Researcher: What surface does this nanobody cover? The target is a carrier domain-containing protein from Microbacteriaceae.

Target sequence: MDQDQQTRATAVALADPSTEDAVRRALADHGRLTVDAWDVASIADLYALGLTSHATVNVMLAVENELDVEFPDAVLNRSTFATVESIVHAAGLAS

Starting nanobody: EVQLVESGGGVVQPGGSLRLSCAASGFTSGIPLMYWYRQAAGIERELIASIDVDGETDYVDSVKGRFTISRDNSENTMYLQMNSLRAEDTGLYYCAAIRSRIGGEPRPLYWGQGTLVTVSS

A model of the two together, with the target as the first chain:
Amino acid sequence: MDQDQQTRATAVALADPSTEDAVRRALADHGRLTVDAWDVASIADLYALGLTSHATVNVMLAVENELDVEFPDAVLNRSTFATVESIVHAAGLAS
Amino acid sequence: EVQLVESGGGVVQPGGSLRLSCAASGFTSGIPLMYWYRQAAGIERELIASIDVDGETDYVDSVKGRFTISRDNSENTMYLQMNSLRAEDTGLYYCAAIRSRIGGEPRPLYWGQGTLVTVSS
Repeated sequence: MDQDQQTRATAVALADPSTEDAVRRALADHGRLTVDAWDVASIADLYALGLTSHATVNVMLAVENELDVEFPDAVLNRSTFATVESIVHAAGLAS
Repeated sequence: EVQLVESGGGVVQPGGSLRLSCAASGFTSGIPLMYWYRQAAGIERELIASIDVDGETDYVDSVKGRFTISRDNSENTMYLQMNSLRAEDTGLYYCAAIRSRIGGEPRPLYWGQGTLVTVSS
């Protein structure tokens, strides 16, 4: 896999506003952030903003249920939930 | 049906070690994603370690270097080796599992009943 394919896949995931809305809603409902999830910059570190390890499981489940998808097991790790952008990218890989 | 049963908790002095086990049964297909959580009295459960289907592990900073998660897929058992235990490690330790969706249903999150770890002098 070269960088051009990964960059294009990332751009497609970031261009889907319904996916980003689902992610931000899940963070608002389950993330326990110190700020409004709708105001968070997509690259901001969510753990620094109060996202807990327990909350990541709830956020993941909420995104899956809203979008009717399942995250691949390979992306179910702590780094995936570091930012809105990384969650949106992972959700774009879900089926 | 699905059951998670923790064991290995007990009372230990600071600096000591314990090994927790989580026996999983009732999963019909695939190896689930498995986790260890802990809960001290009066606070929210925290995820402390995870192990995926490929055996890749992840830890919160407070336990890195002291705790090791592992699993034996032939026995469907997950372990948590806890070394250099501290008083703040006292709490109820739960294993949890998530399996793949079946028929479009949301993934079920399963919990054990917990095993108590007390670190005191």

Modeller: It covers a patch of helices and adjoining loops, although the starting design has no dependable pose. Every structure and outcome here is computed, and none has been checked by experiment. Numbering runs sequentially along each chain, without an antibody scheme.

Researcher: Each round builds on the best design so far and is compared with it. How does P32S/D58E/R101K fare?

Modeller: It is predicted to bind more weakly than the start. The mutations touch all three binding loops, CDR1 to CDR3, but neither design is placed reliably, so contacts cannot explain the difference.

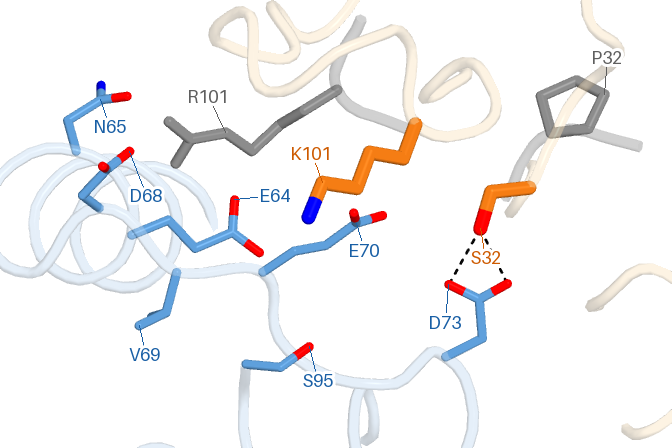
R101K and P32S, with old side chains gray, new ones orange and target residues, including Asp68, Glu70 and Asp73, blue. In every panel, a dashed line is a polar contact in that particular model; a bond that most other predictions lack is treated as absent in the text.

Researcher: And D58E/R101N/P106N?

Modeller: Predicted binding is again weaker, so the start stays. The binder lengthens a CDR2 acid and loses a charge and a rigid proline from CDR3, still without a pose to interpret.

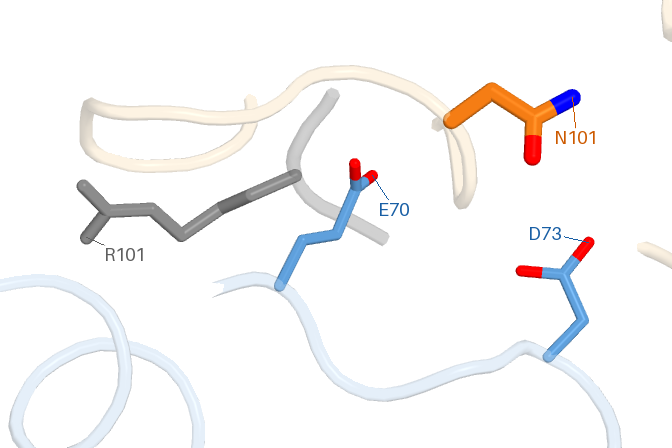
R101N near target Glu70 and Asp73, with the old binder laid onto the new pose.

Researcher: What about D52T/V53S/S100H?

Modeller: This is predicted to bind far more tightly and becomes the best design so far. A defined pose appears, with binder His100 in CDR3 hydrogen-bonding to target Glu70. In CDR2, Thr52 grazes target Leu76 and Ser53 brushes target Asp73. Removing an aspartate near an acidic surface may help, but no single mutation can take the credit.

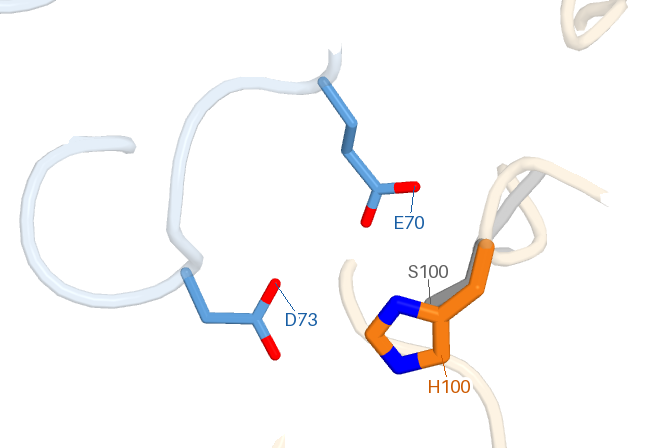
S100H beside target Glu70 and Asp73.

Researcher: What does T52D/G55D/H100S do?

Modeller: The design is predicted to bind far more weakly. It gives up the histidine that bonds to target Glu70, adds acids to CDR2 and loses its reliable pose. Repulsion from the target's acids is a plausible contributor.

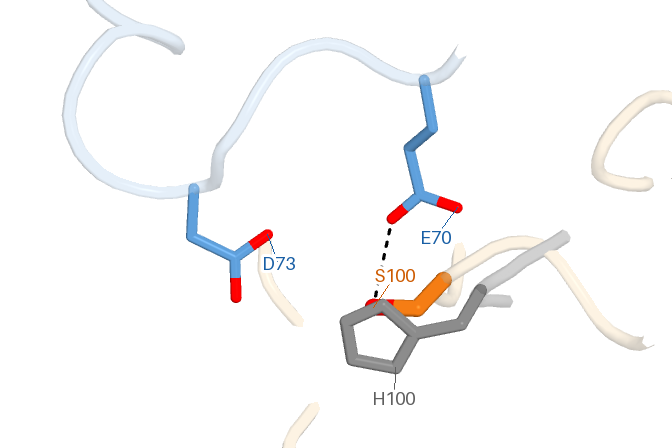
H100S with target Glu70 and Asp73.

Researcher: How about L33F/R101K/R107A?

Modeller: Much weaker binding is predicted, with no settled pose. Beforehand, binder Leu33 in CDR1 rests against target Leu76. In CDR3, Arg101 forms a salt bridge with target Asp68, and Arg107 with target Glu64 and Glu70. Alanine cannot pair with acids, which may matter, though the other mutations could contribute.

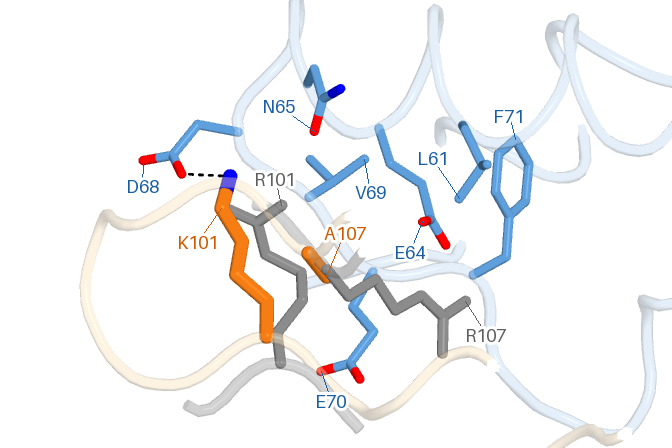
R101K and R107A among target residues including Glu64, Asp68 and Glu70.

Researcher: What comes of P32K/H100N/P106T?

Modeller: It is predicted to bind about as tightly, and is not kept. Binder Lys32 makes salt bridges to target Glu70 and Asp73 and a hydrogen bond to the target's Phe71 backbone, where proline only skims Asp73. Binder Thr106 settles against target Asn65, but Asn100 loses the histidine's hydrogen bond. Gains and losses may cancel.

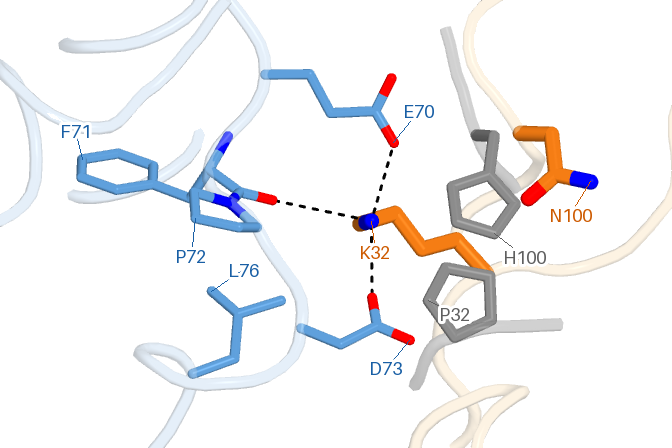
P32K and H100N near target Glu70, Phe71 and Asp73.

Researcher: And P108K alone?

Modeller: Tighter binding is predicted, so it carries forward. Binder Lys108 only brushes target Leu61, where proline has no steady contact. Elsewhere, binder Arg101 gains hydrogen bonds to the backbone of target Asp68 and Val69, while binder Leu47 loses its backbone bond to target Ser53. Replacing proline perhaps lets CDR3 settle differently, with a charge that suits the acidic surface.

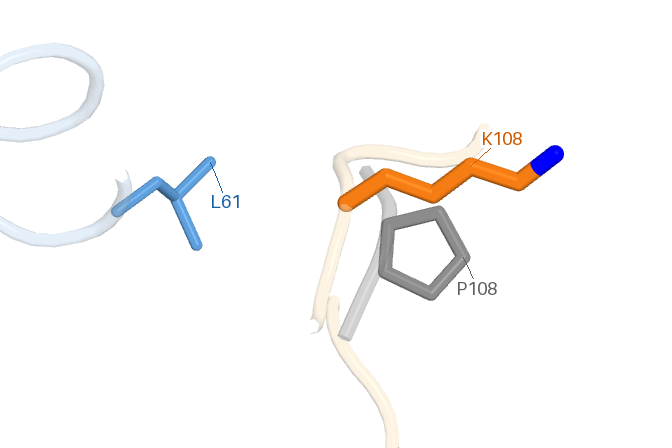
P108K next to target Leu61.

Researcher: What happens with P32A/Y35S/R101N?

Modeller: That design is predicted to bind much more weakly. It cannot be placed reliably once the binder gives up Tyr35, which lies against target Val57, and Arg101, which grips the target loop from Asp68 to Glu70. Binder Pro32 has little contact to lose, but the effects are not separable.

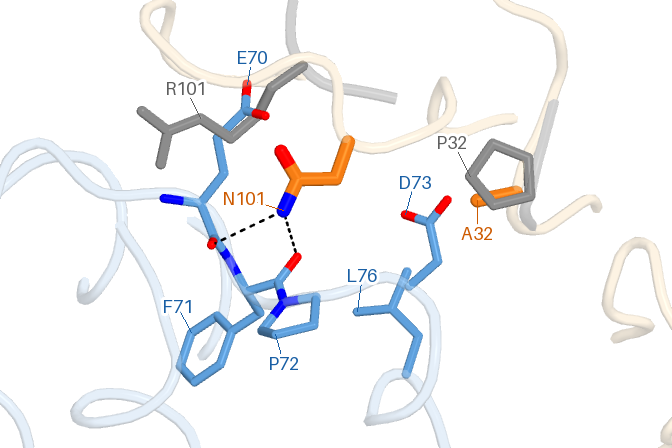
R101N and P32A near target Glu70, Asp73 and Leu76, with the old binder superimposed on the new pose.

Researcher: How does E56I compare?

Modeller: Predicted binding is essentially unchanged, and the glutamate stays. Neither side chain at this CDR2 position holds a steady contact with the target, which may explain the indifference. Binder Leu47 stops resting on target His54, at no evident cost.

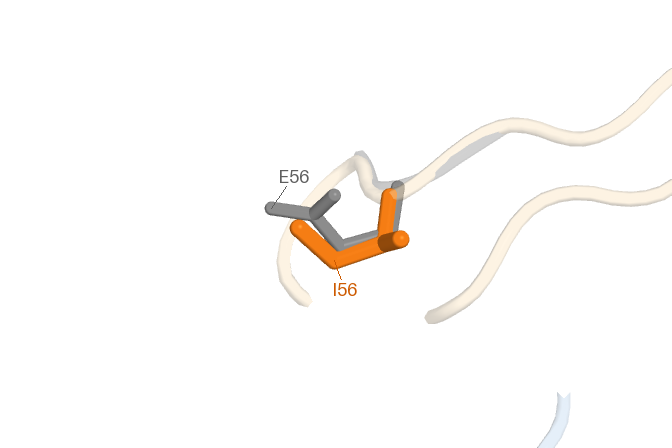
E56I, with no target residue close enough to draw.

Researcher: And P32K/H100Y/R107K?

Modeller: It comes out about level in predicted binding and is set aside. Binder Lys32 again pairs with target Glu70 and Asp73, and binder Lys107 preserves the salt bridges to target Glu64 and Glu70. Against that, binder Tyr100 lacks the histidine's hydrogen bond, and binder Asp54 comes close to the like-charged target Asp73. Lysine seems workable at 107 in this company.

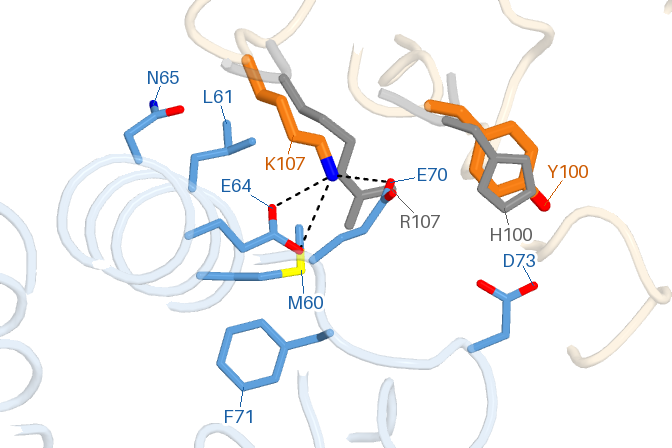
R107K and H100Y with target residues including Leu61, Glu64, Glu70 and Asp73.

Researcher: What does S53V/E56I/H100S give?

Modeller: It is predicted to bind more weakly. Binder Ser100 loses the hydrogen bond to target Glu70, and binder Arg101 no longer lies against that residue. The binder's Val53 and Ile56 merely graze target Asp73 and Ala74, respectively. Since E56I alone is neutral, suspicion falls on the other two mutations.

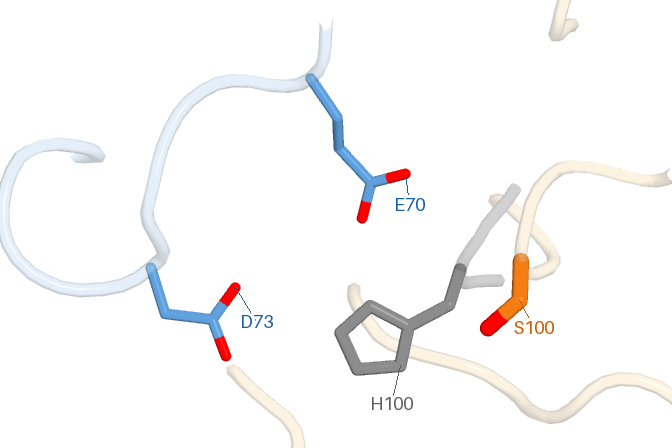
H100S close to target Glu70 and Asp73.

Researcher: What about K108W?

Modeller: Binding is predicted to be far weaker. Tryptophan, like lysine, only skims target Leu61, and binder Arg101 loses its hydrogen bond to the target's Asp68 backbone. Those contacts hardly explain so large a drop; lost charge or added bulk within CDR3 might.

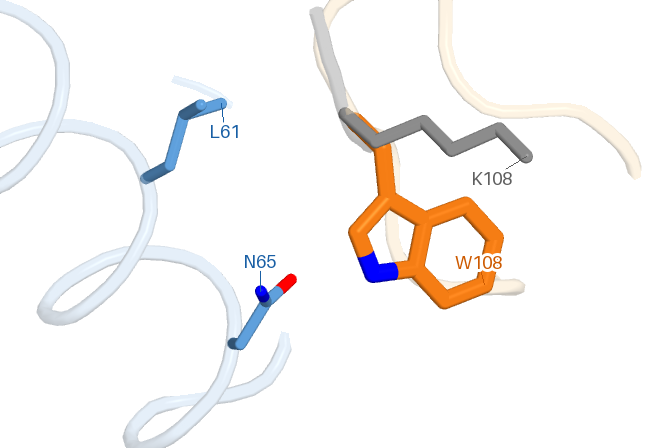
K108W beside target Leu61 and Asn65.

Researcher: How does Y35E/D58N/R107K do?

Modeller: It is predicted to bind far more weakly, with no trustworthy pose. An acid replaces the binder ring that covers the hydrophobic target Val57, and binder Asp58, which hydrogen-bonds to the target's Arg78 backbone, loses its charge. R107K is tolerated in an earlier combination, making these two the likelier causes.

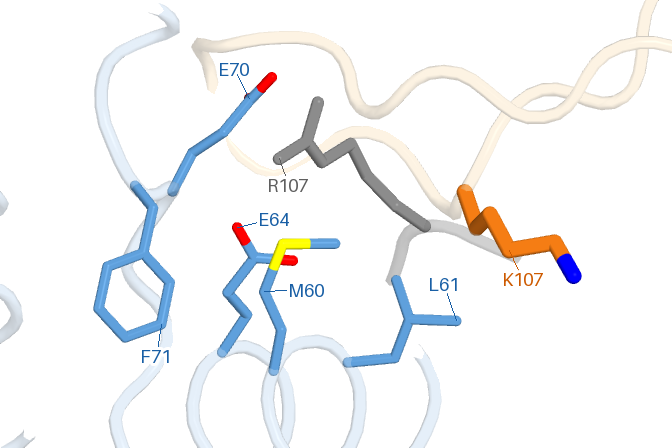
R107K near target Leu61, Glu64 and Glu70.

Researcher: And R107Y by itself?

Modeller: The prediction is for much weaker binding. Tyrosine cannot reproduce the arginine's salt bridges with target Glu64 and Glu70, and the pose becomes uncertain. Alongside the alanine and lysine variants, this suggests that positive charge at binder position 107 is needed, though it does not guarantee a pose.

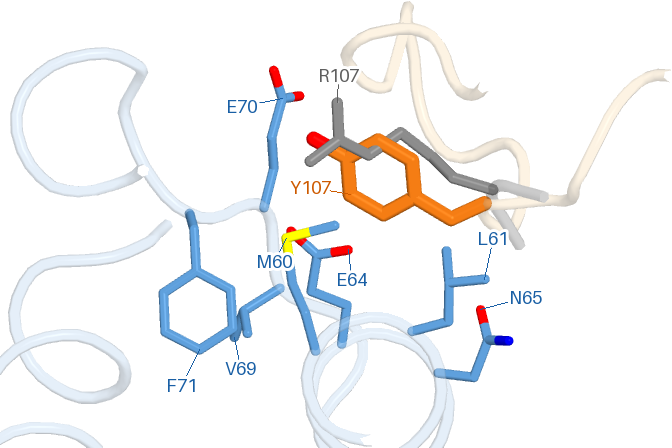
R107Y among target residues including Glu64, Asn65 and Glu70.

Researcher: What does R101M do?

Modeller: It too is predicted to bind far more weakly. Binder Met101 keeps its backbone hydrogen bond and packing with target Glu70, but the salt bridge to target Asp68 goes, as do the hydrogen bonds and packing with Asp68 and Val69. A long side chain without a charged tip appears insufficient.

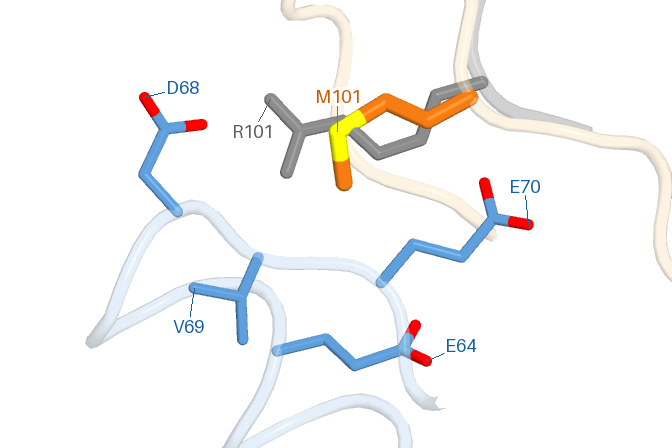
R101M against target Asp68, Val69 and Glu70.

Researcher: How about Y35L/H100R/R101K?

Modeller: This one is predicted to bind more tightly, and all three mutations are kept. Binder Arg100 forms salt bridges with target Glu70 and Asp73, where histidine offers a hydrogen bond to Glu70. Binder Lys101 retains the bridge to target Asp68, though not arginine's bonds to the target backbone, and binder Leu35 only brushes target Val57. Binder Arg107 also gains a backbone hydrogen bond to target Asn65, while binder Asp54 ends up near target Asp73. The added charge at 100 is a plausible driver, but it is not isolated.

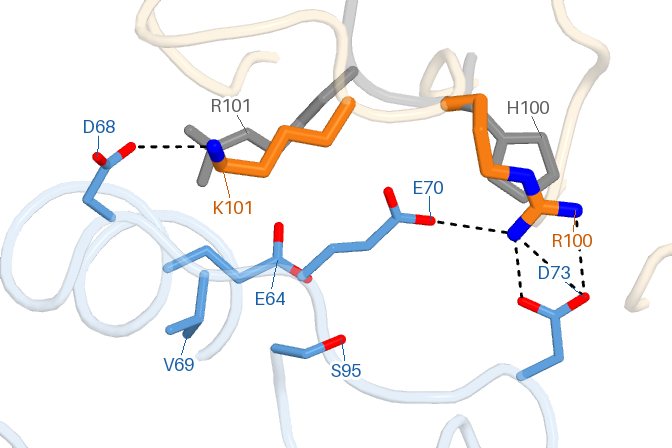
R101K and H100R with target residues including Asp68, Glu70 and Asp73.

Researcher: What comes of D54G/E56I/R100H?

Modeller: Weaker binding is predicted. Binder Gly54 removes the acid facing target Asp73, but binder His100 trades the salt bridges to target Glu70 and Asp73 for a hydrogen bond to Glu70. That loss probably outweighs any relief, though glycine may also loosen CDR2.

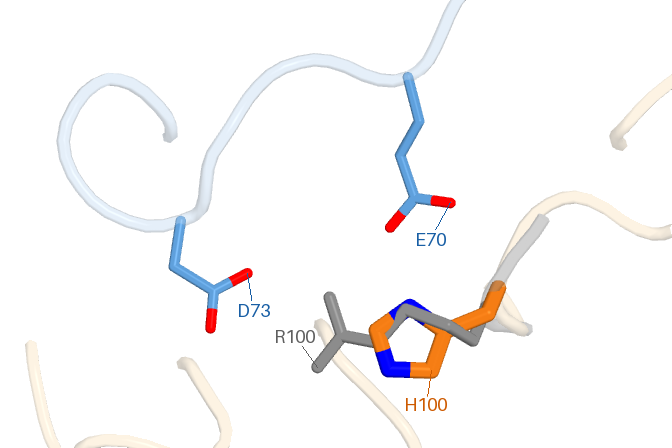
R100H beside target Glu70 and Asp73.

Researcher: And D54N?

Modeller: It is predicted to bind about equally well, so Asp54 stays in the binder. Asparagine removes the like-charge encounter and lightly touches target Asp73, suggesting that the repulsion costs little.

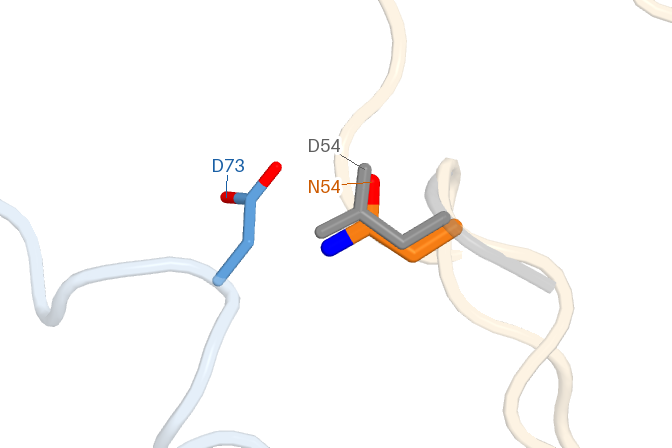
D54N next to target Asp73.

Researcher: Which design is best overall?

Modeller: The one carrying Y35L/D52T/V53S/S100R/R101K/P108K relative to the start. It is predicted to bind far more tightly than the starting nanobody, with a confidently modelled interface.

Its sequence: EVQLVESGGGVVQPGGSLRLSCAASGFTSGIPLMLWYRQAAGIERELIASITSDGETDYVDSVKGRFTISRDNSENTMYLQMNSLRAEDTGLYYCAAIRRKIGGEPRKLYWGQGTLVTVSS

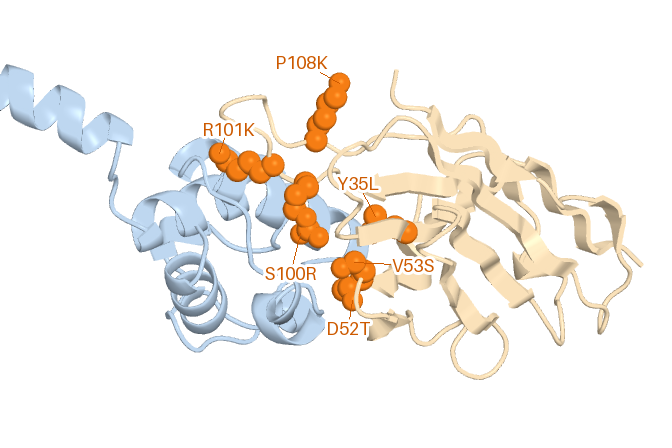
The whole final complex, with the target pale blue, the binder pale orange and side chains that differ from the start as orange spheres.

Researcher: So what does this target want from a binder?

Modeller: The predictions favor long, positive CDR3 side chains facing its acids. That means arginine at binder position 100 for target Glu70 and Asp73, lysine or arginine at 101 for target Asp68, and arginine, or possibly lysine, at 107 for target Glu64. Lysine is preferred to proline or tryptophan at 108, despite little direct contact.

In CDR2, the favored design has small polar residues at 52 and 53, with binder Ser53 hydrogen-bonding to target Asp73, and keeps Asp58 for the target's Arg78 backbone. Binder Ile98 and Leu109 give hydrophobic cover to target Leu61 and Val57. From the framework, Tyr37 and Leu47 meet target His54, and Glu44 pairs with target Arg32. These last five binder positions are never mutated, so their importance is inferred from contacts alone.

The predictions argue against uncharged replacements at binder positions 101 and 107, and against tryptophan at 108. Serine at 100 and acids at 35, 52 and 55 also look best avoided, though that evidence comes only from combined mutations.